How do you grip a surface that is both greasy and charged? This site, on an organic solvent tolerance-like N-terminal domain-containing protein, mixes leucine and valine with positively charged arginines and the bare backbone of glycines. A helical minibinder has to accommodate all of them across a patch of strands and loops.

Target sequence: MIKAGTRYITPSGAELVVTKGGDGVLTDGEVPLQEKDSSNGFDGTATSADAMTINLGRRYQSDEEGVTVLVTKAGQCDLRYNGAPMEVQQPRKLPSSD

Starting binder: SSKKLIEEYVKHPSKDIKIIKKLLKQGMSKSEIIKIFEMDLYNYLGGPDDLSKKIKVLVRKKVKELFKKAILN

Structure prediction before any mutation:
């Protein structure tokens, strides 16, 4: 269970906050993220080889009716929900599709 | 337009207010929260590199208003 408002930290030290919760698991590759306030560290586990930079203020979402997160500290992360890569949320935009 | 998108961003703030309250409770500073939501709104507008100084000032103003609502509620 992932609750909105919960902060998570990654092996690389990136941080995010859940903006929409879900029943699944957030990972960096196969490594479960830890809640920031209760983290015991990652035992020297490196970020995934497939990690890419997640940037401050970007929102990421799962493919279907799932979790949305907001990056609060940038870092390298292969951000996944239930094993599937999360996608950067496009602007809600409507910059007019000019 | 950027101005229209900023208005949409602040039009229904209740979910963001709840997140801001939780971040404050967890010890995040006002300046960190404002910076995060400024960047969020810049990304919502298509990225900071193309935004005028006038739009960036408006973004900061609106994010400060959102933060103020969060601490008052």
């Amino acid at each position: 269970m992932i609750k909105a408002g919960t902060r998570y930290i990654t092996p690389s030290g990136a941080e995010l906050v859940v903006t929409k919760g879900g029943d699944g698991v957030l990972t960096d590759g196969e490594v479960p993220l830890q809640e920031k306030d209760s983290s015991n560290g990652f035992d020297g586990t490196a970020t995934s080889a497939d990690a890419m930079t997640i940037n401050l203020g970007r929102r990421y979402q799962s493919d279907e009716e799932g979790v949305t997160v907001l990056v609060t500290k940038a870092g390298q992360c292969d951000l996944r929900y239930n094993g599937a890569p999360m996608e950067v949320q496009q602007p809600r935009k409507l910059p007019s599709s000019d | 337009s950027s101005k229209k998108l900023i208005e949409e961003y602040v039009k229904h703030p209740s979910k963001d207010i709840k997140i801001i309250k939780k971040l404050l409770k967890q010890g995040m500073s006002k300046s960190e929260i404002i910076k995060i939501f400024e960047m969020d709104l810049y990304n919502y507008l298509g990225g900071p590199d193309d935004l005028s100084k006038k739009i960036k000032v408006l973004v900061r103003k609106k994010v400060k208003e959102l933060f103020k609502k969060a601490i008052l509620n």

The structures and binding effects here may be plausible, but all are computed, not measured.

The binder starts with helix 2 against target R7, V17 and T19, and helix 3 against target L56 through R59, L70 and T72. Each round mutates the baseline, meaning the best design so far. Target residues are always labelled as such, and all others belong to the binder.

## Round 1: Helix 3 and its loop

Q: Are F37L, D40G, Y44A and G46E positive, negative or neutral for affinity? F37 and D40 touch target L70, D40 forms a salt bridge with target R59, Y44 rests on target R92, and G46 grazes target P91.

A: Strongly negative, the prediction says. L37 loses steady contact and G40 gives up the salt bridge, although A44 makes a backbone hydrogen bond with target R92 and E46 meets target P91. Shrinking three interface side chains probably costs more than those gains repay.

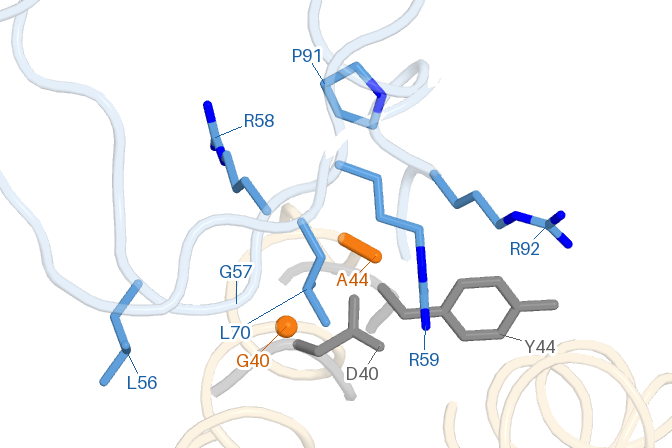
D40G and Y44A near target R59, L70 and R92, with old side chains gray, new ones orange and target residues blue. Only one of the repeated predictions is pictured each time, with dashes for its possible hydrogen bonds; some don't hold up in repeat predictions, and the text doesn't count them.

## Round 2: Resizing helix 2

Q: Can I make I19G and L23F without losing binding? I19 sits on target V17 and T19, and L23 on target R7 and V17.

A: No, expect binding to drop sharply. The binder can no longer be placed reliably. Glycine removes a hydrophobic side chain and tends to loosen helices, while phenylalanine adds bulk, so either could be responsible.

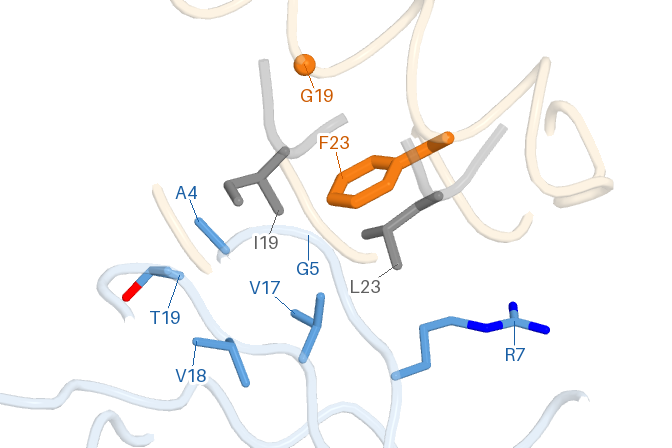
I19G and L23F beside target R7, V17 and T19.

## Round 3: Glutamine and methionine

Q: Are I19Q and Y44M bad news for binding? I19 covers target V17 and T19, while Y44 leans on target R92.

A: Yes, predicted binding suffers badly. Q19 keeps the same neighbors, but M44 only skims target P91 and R92. A polar amide may be a poor partner for valine even when they touch, though the looser contact at position 44 could also matter.

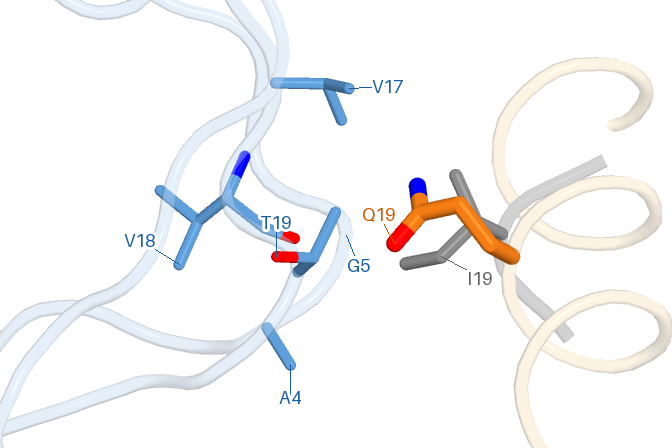
I19Q facing target V17 and T19.

## Round 4: Rings on helix 2

Q: Would I19W with K22F make a stronger or weaker binder? I19 contacts target V17 and T19, and K22 lies on target G5 while hydrogen bonding to the backbone of target A4.

A: Much weaker, as modelled. No dependable bound arrangement emerges. Tryptophan may be too large for the space isoleucine fills, but there are no contacts to confirm that.

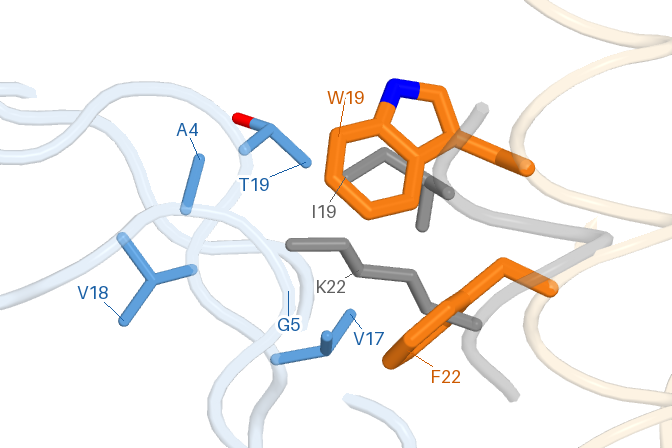
I19W and K22F near target A4, G5, V17 and T19.

## Round 5: Across three helices

Q: How do Y9F, D16E, I19Q and N43Q rate for affinity? Y9 brushes target R59, D16 pairs with its charge, and I19 touches target V17 and T19. N43 meets target R58 and hydrogen bonds to the backbone of target G57.

A: Very negative, by prediction, with no trustworthy picture of the complex. I19Q has now appeared in two large losses, which makes it a suspect, although it has company both times.

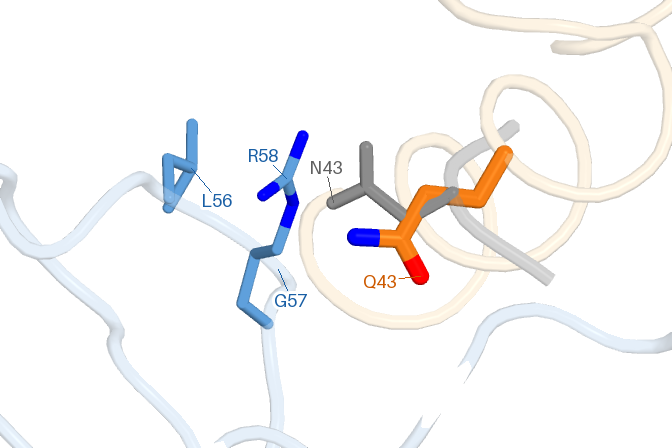
N43Q alongside target L56, G57 and R58.

## Round 6: Around the end of helix 2

Q: Is binding safe with Y9S, L23F, Q26L and M28K? Y9 grazes target R59, L23 touches target R7 and V17, Q26 also meets target R7, and M28 reaches from a loop to target T72.

A: No, computed binding falls steeply, and the binder's position becomes uncertain. Reshaping both partners of target R7 while adding a positive charge nearby may spoil this edge of the interface.

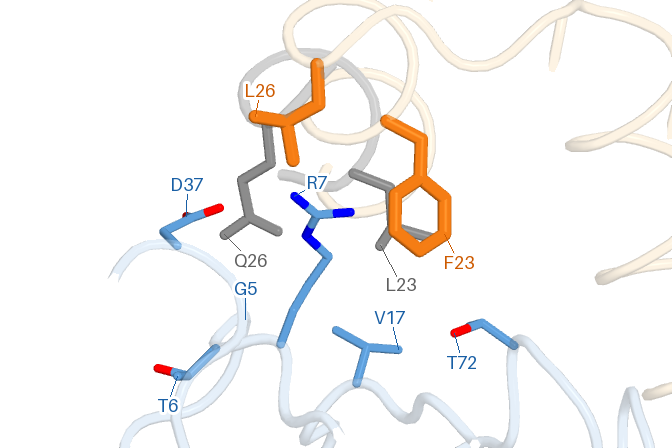
L23F and Q26L around target R7 and V17.

## Round 7: Helix 3 and the loop before it

Q: Do M28Y, F37Y, D40S and N43L spell trouble? M28 touches target T72, F37 touches target L70, D40 pairs with target R59, and N43 meets target G57 and R58.

A: Yes, modelled binding suffers heavily. No reliable complex forms in the prediction, so the cause stays open. The tyrosines might crowd the target strand, and leucine cannot make asparagine's side-chain hydrogen bond.

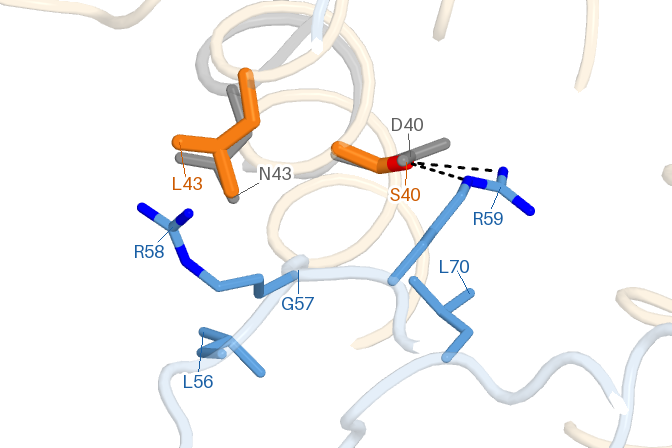
D40S and N43L near target G57, R58 and R59.

## Round 8: Neighboring helical turns

Q: Would you call the binder stronger or weaker after D40S and N43Y? D40 touches target L70 and forms the salt bridge with target R59. N43 bonds to the backbone of target G57 and rests on target R58.

A: Stronger, in the prediction, and this becomes the baseline. S40 hydrogen bonds to target R59 and tucks against target G57, while Y43 lies over target G57 and R58. A flat ring plausibly suits exposed glycine backbone and an arginine side chain. Neither mutation earns the credit alone, and round 7 shows that D40S is no guarantee.

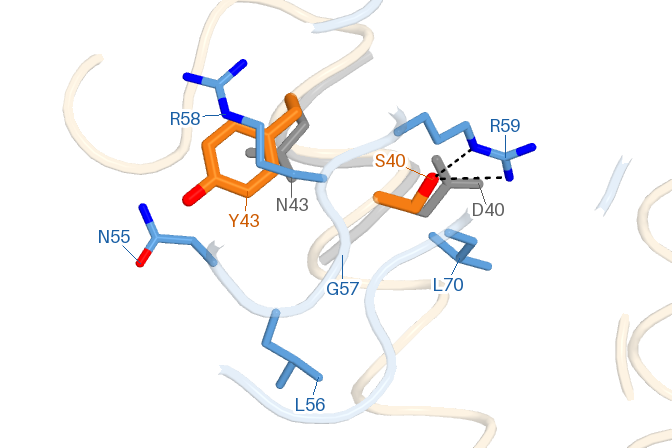
D40S and N43Y beside target G57, R58, R59 and L70.

## Round 9: Proline and branched side chains

Q: Are D16P, I19V, Q26K and Y43I a plus, a minus or neither? D16 pairs with target R59, I19 covers target V17 and T19, Q26 meets target G5 and R7, and Y43 covers target G57 and R58.

A: A large minus for predicted affinity, with no clear placement of the binder. Proline cannot keep the salt bridge, lysine may repel target R7, and isoleucine lacks tyrosine's flat face.

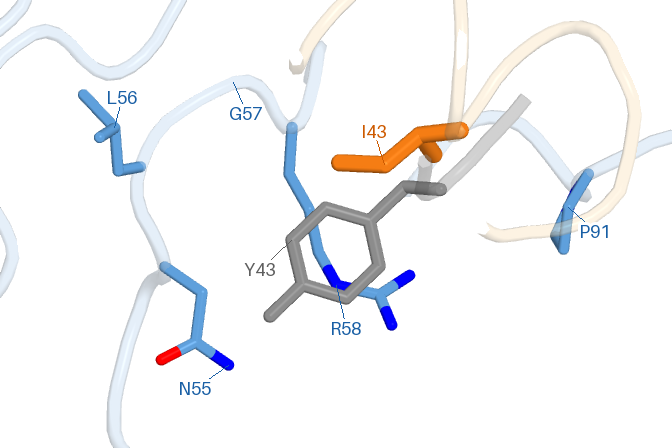
Y43I near target G57 and R58.

## Round 10: Toward the C-terminus

Q: Can I order Y44Q, K64I, F67Y and N73Q without worrying about binding? Y44 rests on target R92, while the others, in helix 4 and the tail, have no lasting target contact.

A: Yes, binding is expected to improve, and all four join the baseline. Q44 hydrogen bonds to target R92, and the other three still make no steady contact. An amide accepting a bond from arginine is the simplest explanation, though effects on the binder's fold could contribute.

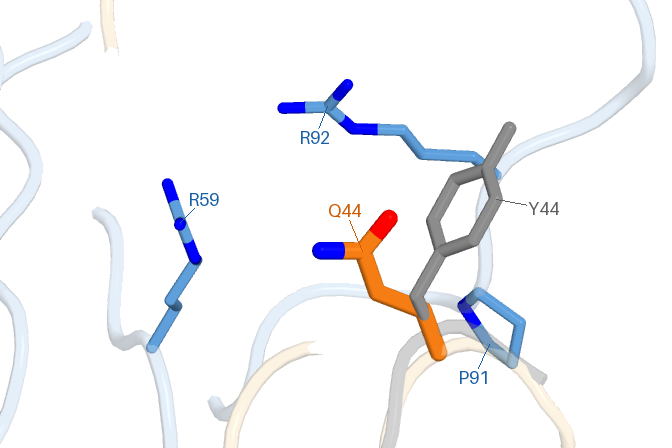
Y44Q next to target P91 and R92.

## Round 11: Leucines and aromatics

Q: Frankly, are E8L, L23F, F37Y and Y43L bad news? On the target, E8 touches L94, L23 touches R7 and V17, F37 touches L70, and Y43 touches G57 and R58.

A: Yes, predicted binding takes a heavy hit. L8 loses its contact, while F23, Y37 and L43 keep theirs. F23 also reaches target T72, as M28 lets go of it and Q26 loses its bond to target G5. The ring may be displacing its neighbors, which would fit the other losses involving L23F.

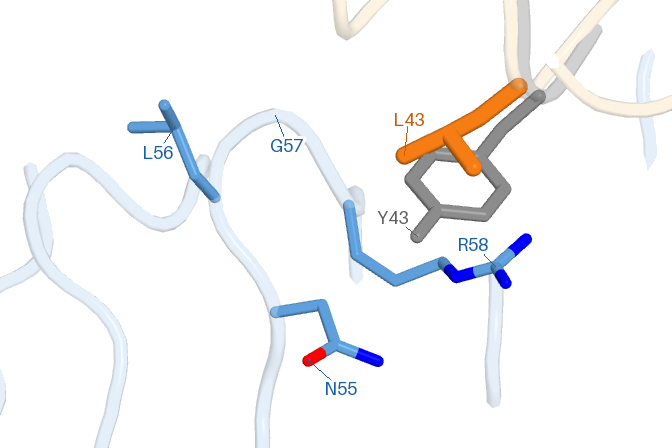
Y43L beside target G57 and R58.

## Round 12: The interface rim

Q: Do K22Y, Q26R, M28A and Q44L leave a stronger or weaker binder? K22 and Q26 bond to the backbone of target A4 and G5 respectively, M28 touches target T72, and Q44 bonds to target R92.

A: Weaker, as computed. R26 gains a salt bridge with target D37, Y22 lies on target A4 and G5, and L44 meets target P91. However, those hydrogen bonds disappear, A28 has no steady contact, and I19 leaves target V17. Together these losses seem to outweigh the new charge pair.

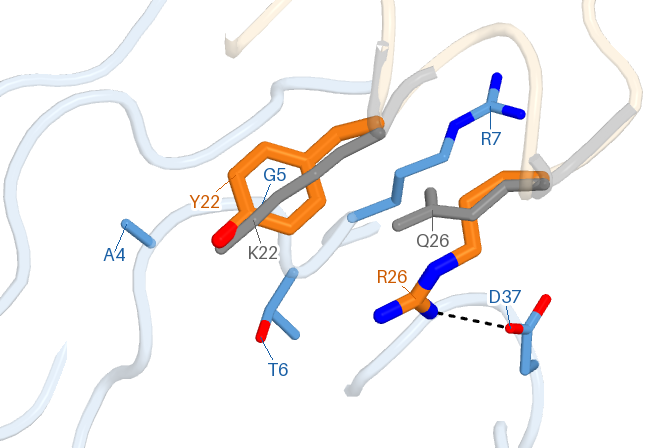
K22Y and Q26R near target A4, G5, R7 and D37.

## Round 13: Moving a negative charge

Q: How would you rate E8L, H12S, K22W and Y43E for affinity? E8 touches target L94, H12 has no steady partner, K22 meets target A4 and G5, and Y43 covers target G57 and R58.

A: Negative, according to the prediction. E43 forms a salt bridge with target R58, and L8 and W22 keep their neighbors. But K11 ends up near the like charge of target R92, and I19 slips off target V17. An exposed salt bridge competes with water and may not compensate.

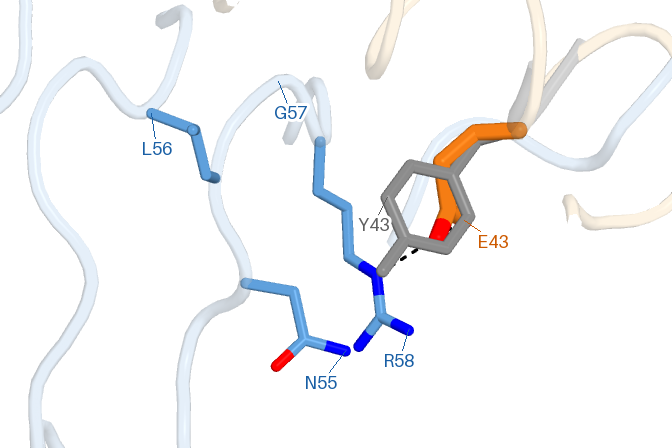
Y43E facing target G57 and R58.

## Round 14: Rearranging amides

Q: Can I use E7K, S40N, Y43N and Q44Y and keep binding intact? E7 has no lasting contact, S40 bonds to target R59, Y43 covers target G57 and R58, and Q44 bonds to target R92.

A: No, binding is predicted to drop. N40 hydrogen bonds to target G57 and R59, but N43 makes only glancing contact, and Y44 rests on target P91. Returning positions 43 and 44 to their starting residues probably undoes useful interactions.

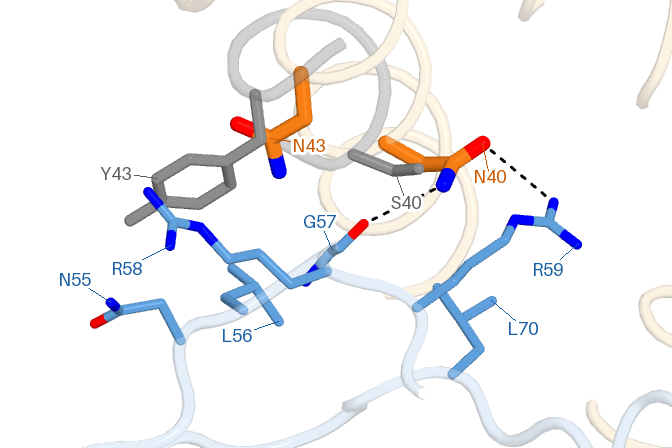
S40N and Y43N around target G57, R58 and R59.

## Round 15: Branching on helix 3

Q: Should M39I and Y43V worry us? M39 sits on target L56, and Y43 on target G57 and R58.

A: Yes, modelled binding suffers greatly. I39 touches target L56 and G57, while V43 keeps only target R58. Valine likely covers too little surface, and both new residues branch near the backbone, which helices tend to dislike.

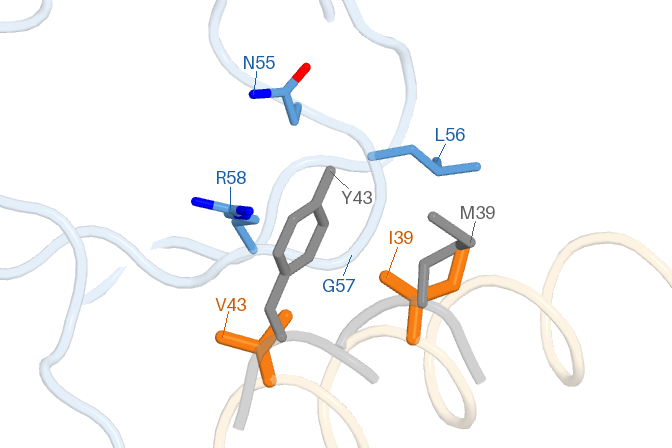
M39I and Y43V beside target L56, G57 and R58.

## Round 16: Histidine on helix 2

Q: Is the binder stronger or weaker with K22H and I55Q? K22 bonds to the backbone of target A4 and touches target G5, while I55, in helix 4, has no steady target contact.

A: Neither, as predicted binding is comparable, and the baseline stays. H22 keeps target G5 but loses the hydrogen bond, and Q55 gains no partner. That bond appears to be dispensable.

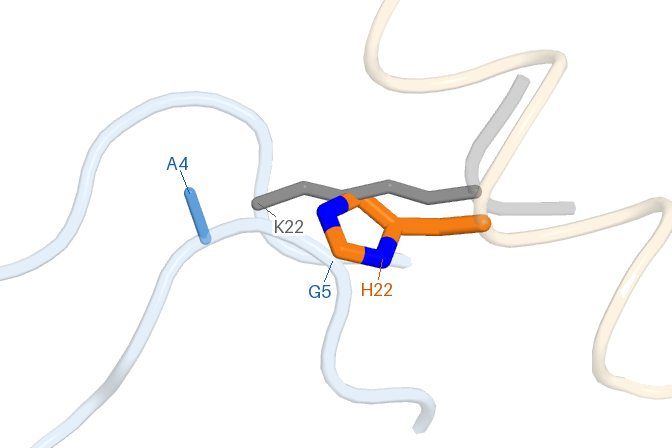
K22H next to target A4 and G5.

## Round 17: Relocating a lysine

Q: Are K22F and I64K positive, negative or neutral? K22 engages target A4 and G5, and I64 has no lasting target contact.

A: Most likely neutral for predicted affinity, so the baseline is unchanged. F22 lies against target A4 and G5, and K64 finds no steady partner. Unless the effects cancel, position 22 is tolerant and K64I contributes little to round 10.

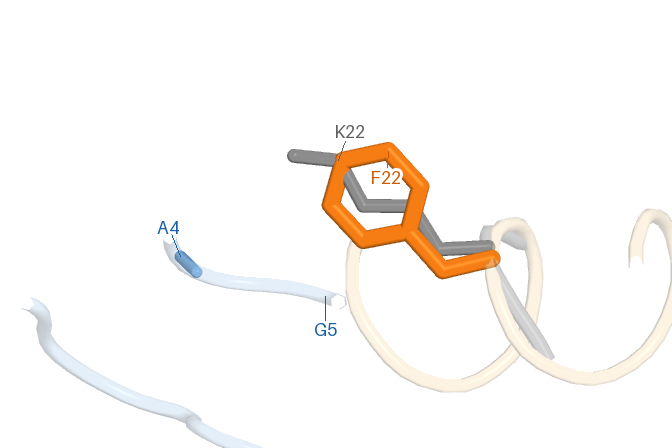
K22F alongside target A4 and G5.

## Round 18: Near the arginines

Q: Can E8Q, Y9M, D16K and Q44L go in at no cost to binding? E8 touches target L94, Y9 brushes target R59, D16 pairs with that arginine, and Q44 bonds to target R92.

A: No, expect weaker binding. M9 meets target R92, and L44 touches target Q89 and bonds backbone to backbone with target R92, but Q8 loses its contact. K16 now sits near target R59, and K11 near target R92, so repulsion is a plausible cause.

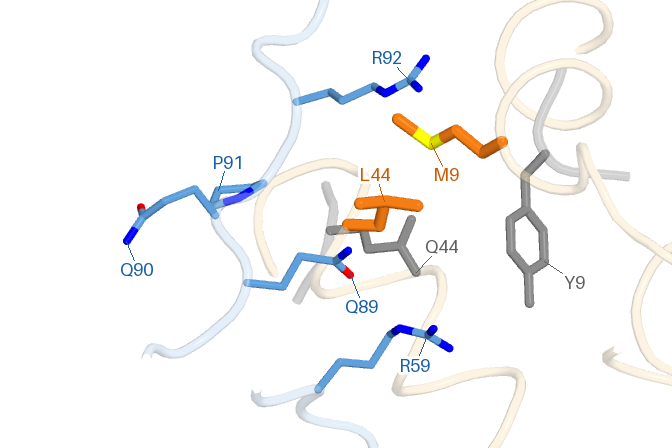
Y9M and Q44L near target R59, Q89 and R92.

## What this target wants

The best design is the round 10 baseline, carrying D40S, N43Y, Y44Q, K64I, F67Y and N73Q. It is predicted to bind far better than the start, with a confidently modelled interface.

Final binder: SSKKLIEEYVKHPSKDIKIIKKLLKQGMSKSEIIKIFEMSLYYQLGGPDDLSKKIKVLVRKKVIELYKKAILQ

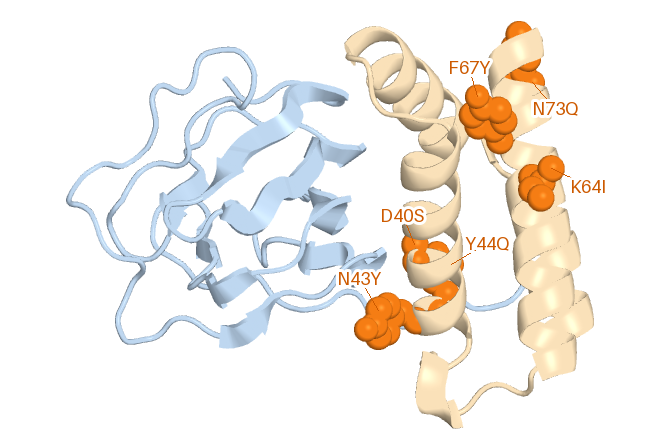
The final complex, with the target pale blue, the binder pale orange and side chains that differ from the start as orange spheres.

The predictions favor a closely fitted hydrophobic center: I19 and L23 on target V17, I36 and F37 on target L70, M39 on target L56, and M28 on target T72. They also favor a suitable partner for each nearby arginine. Acidic D16 and small, polar S40 engage target R59, aromatic Y43 covers target G57 and R58, and the amides Q26 and Q44 meet target R7 and R92 respectively. At the edges, L5 and E8 touch target L94, and position 22 appears to accept lysine, histidine or phenylalanine.

Because the mutations come in groups, the warnings are patterns more than verdicts on single residues. Predicted binding falls in designs that replace I19, enlarge L23 to phenylalanine, remove the ring from Y43, or bring lysines close to the target's arginines. A new salt bridge is not enough to rescue designs that give up other contacts.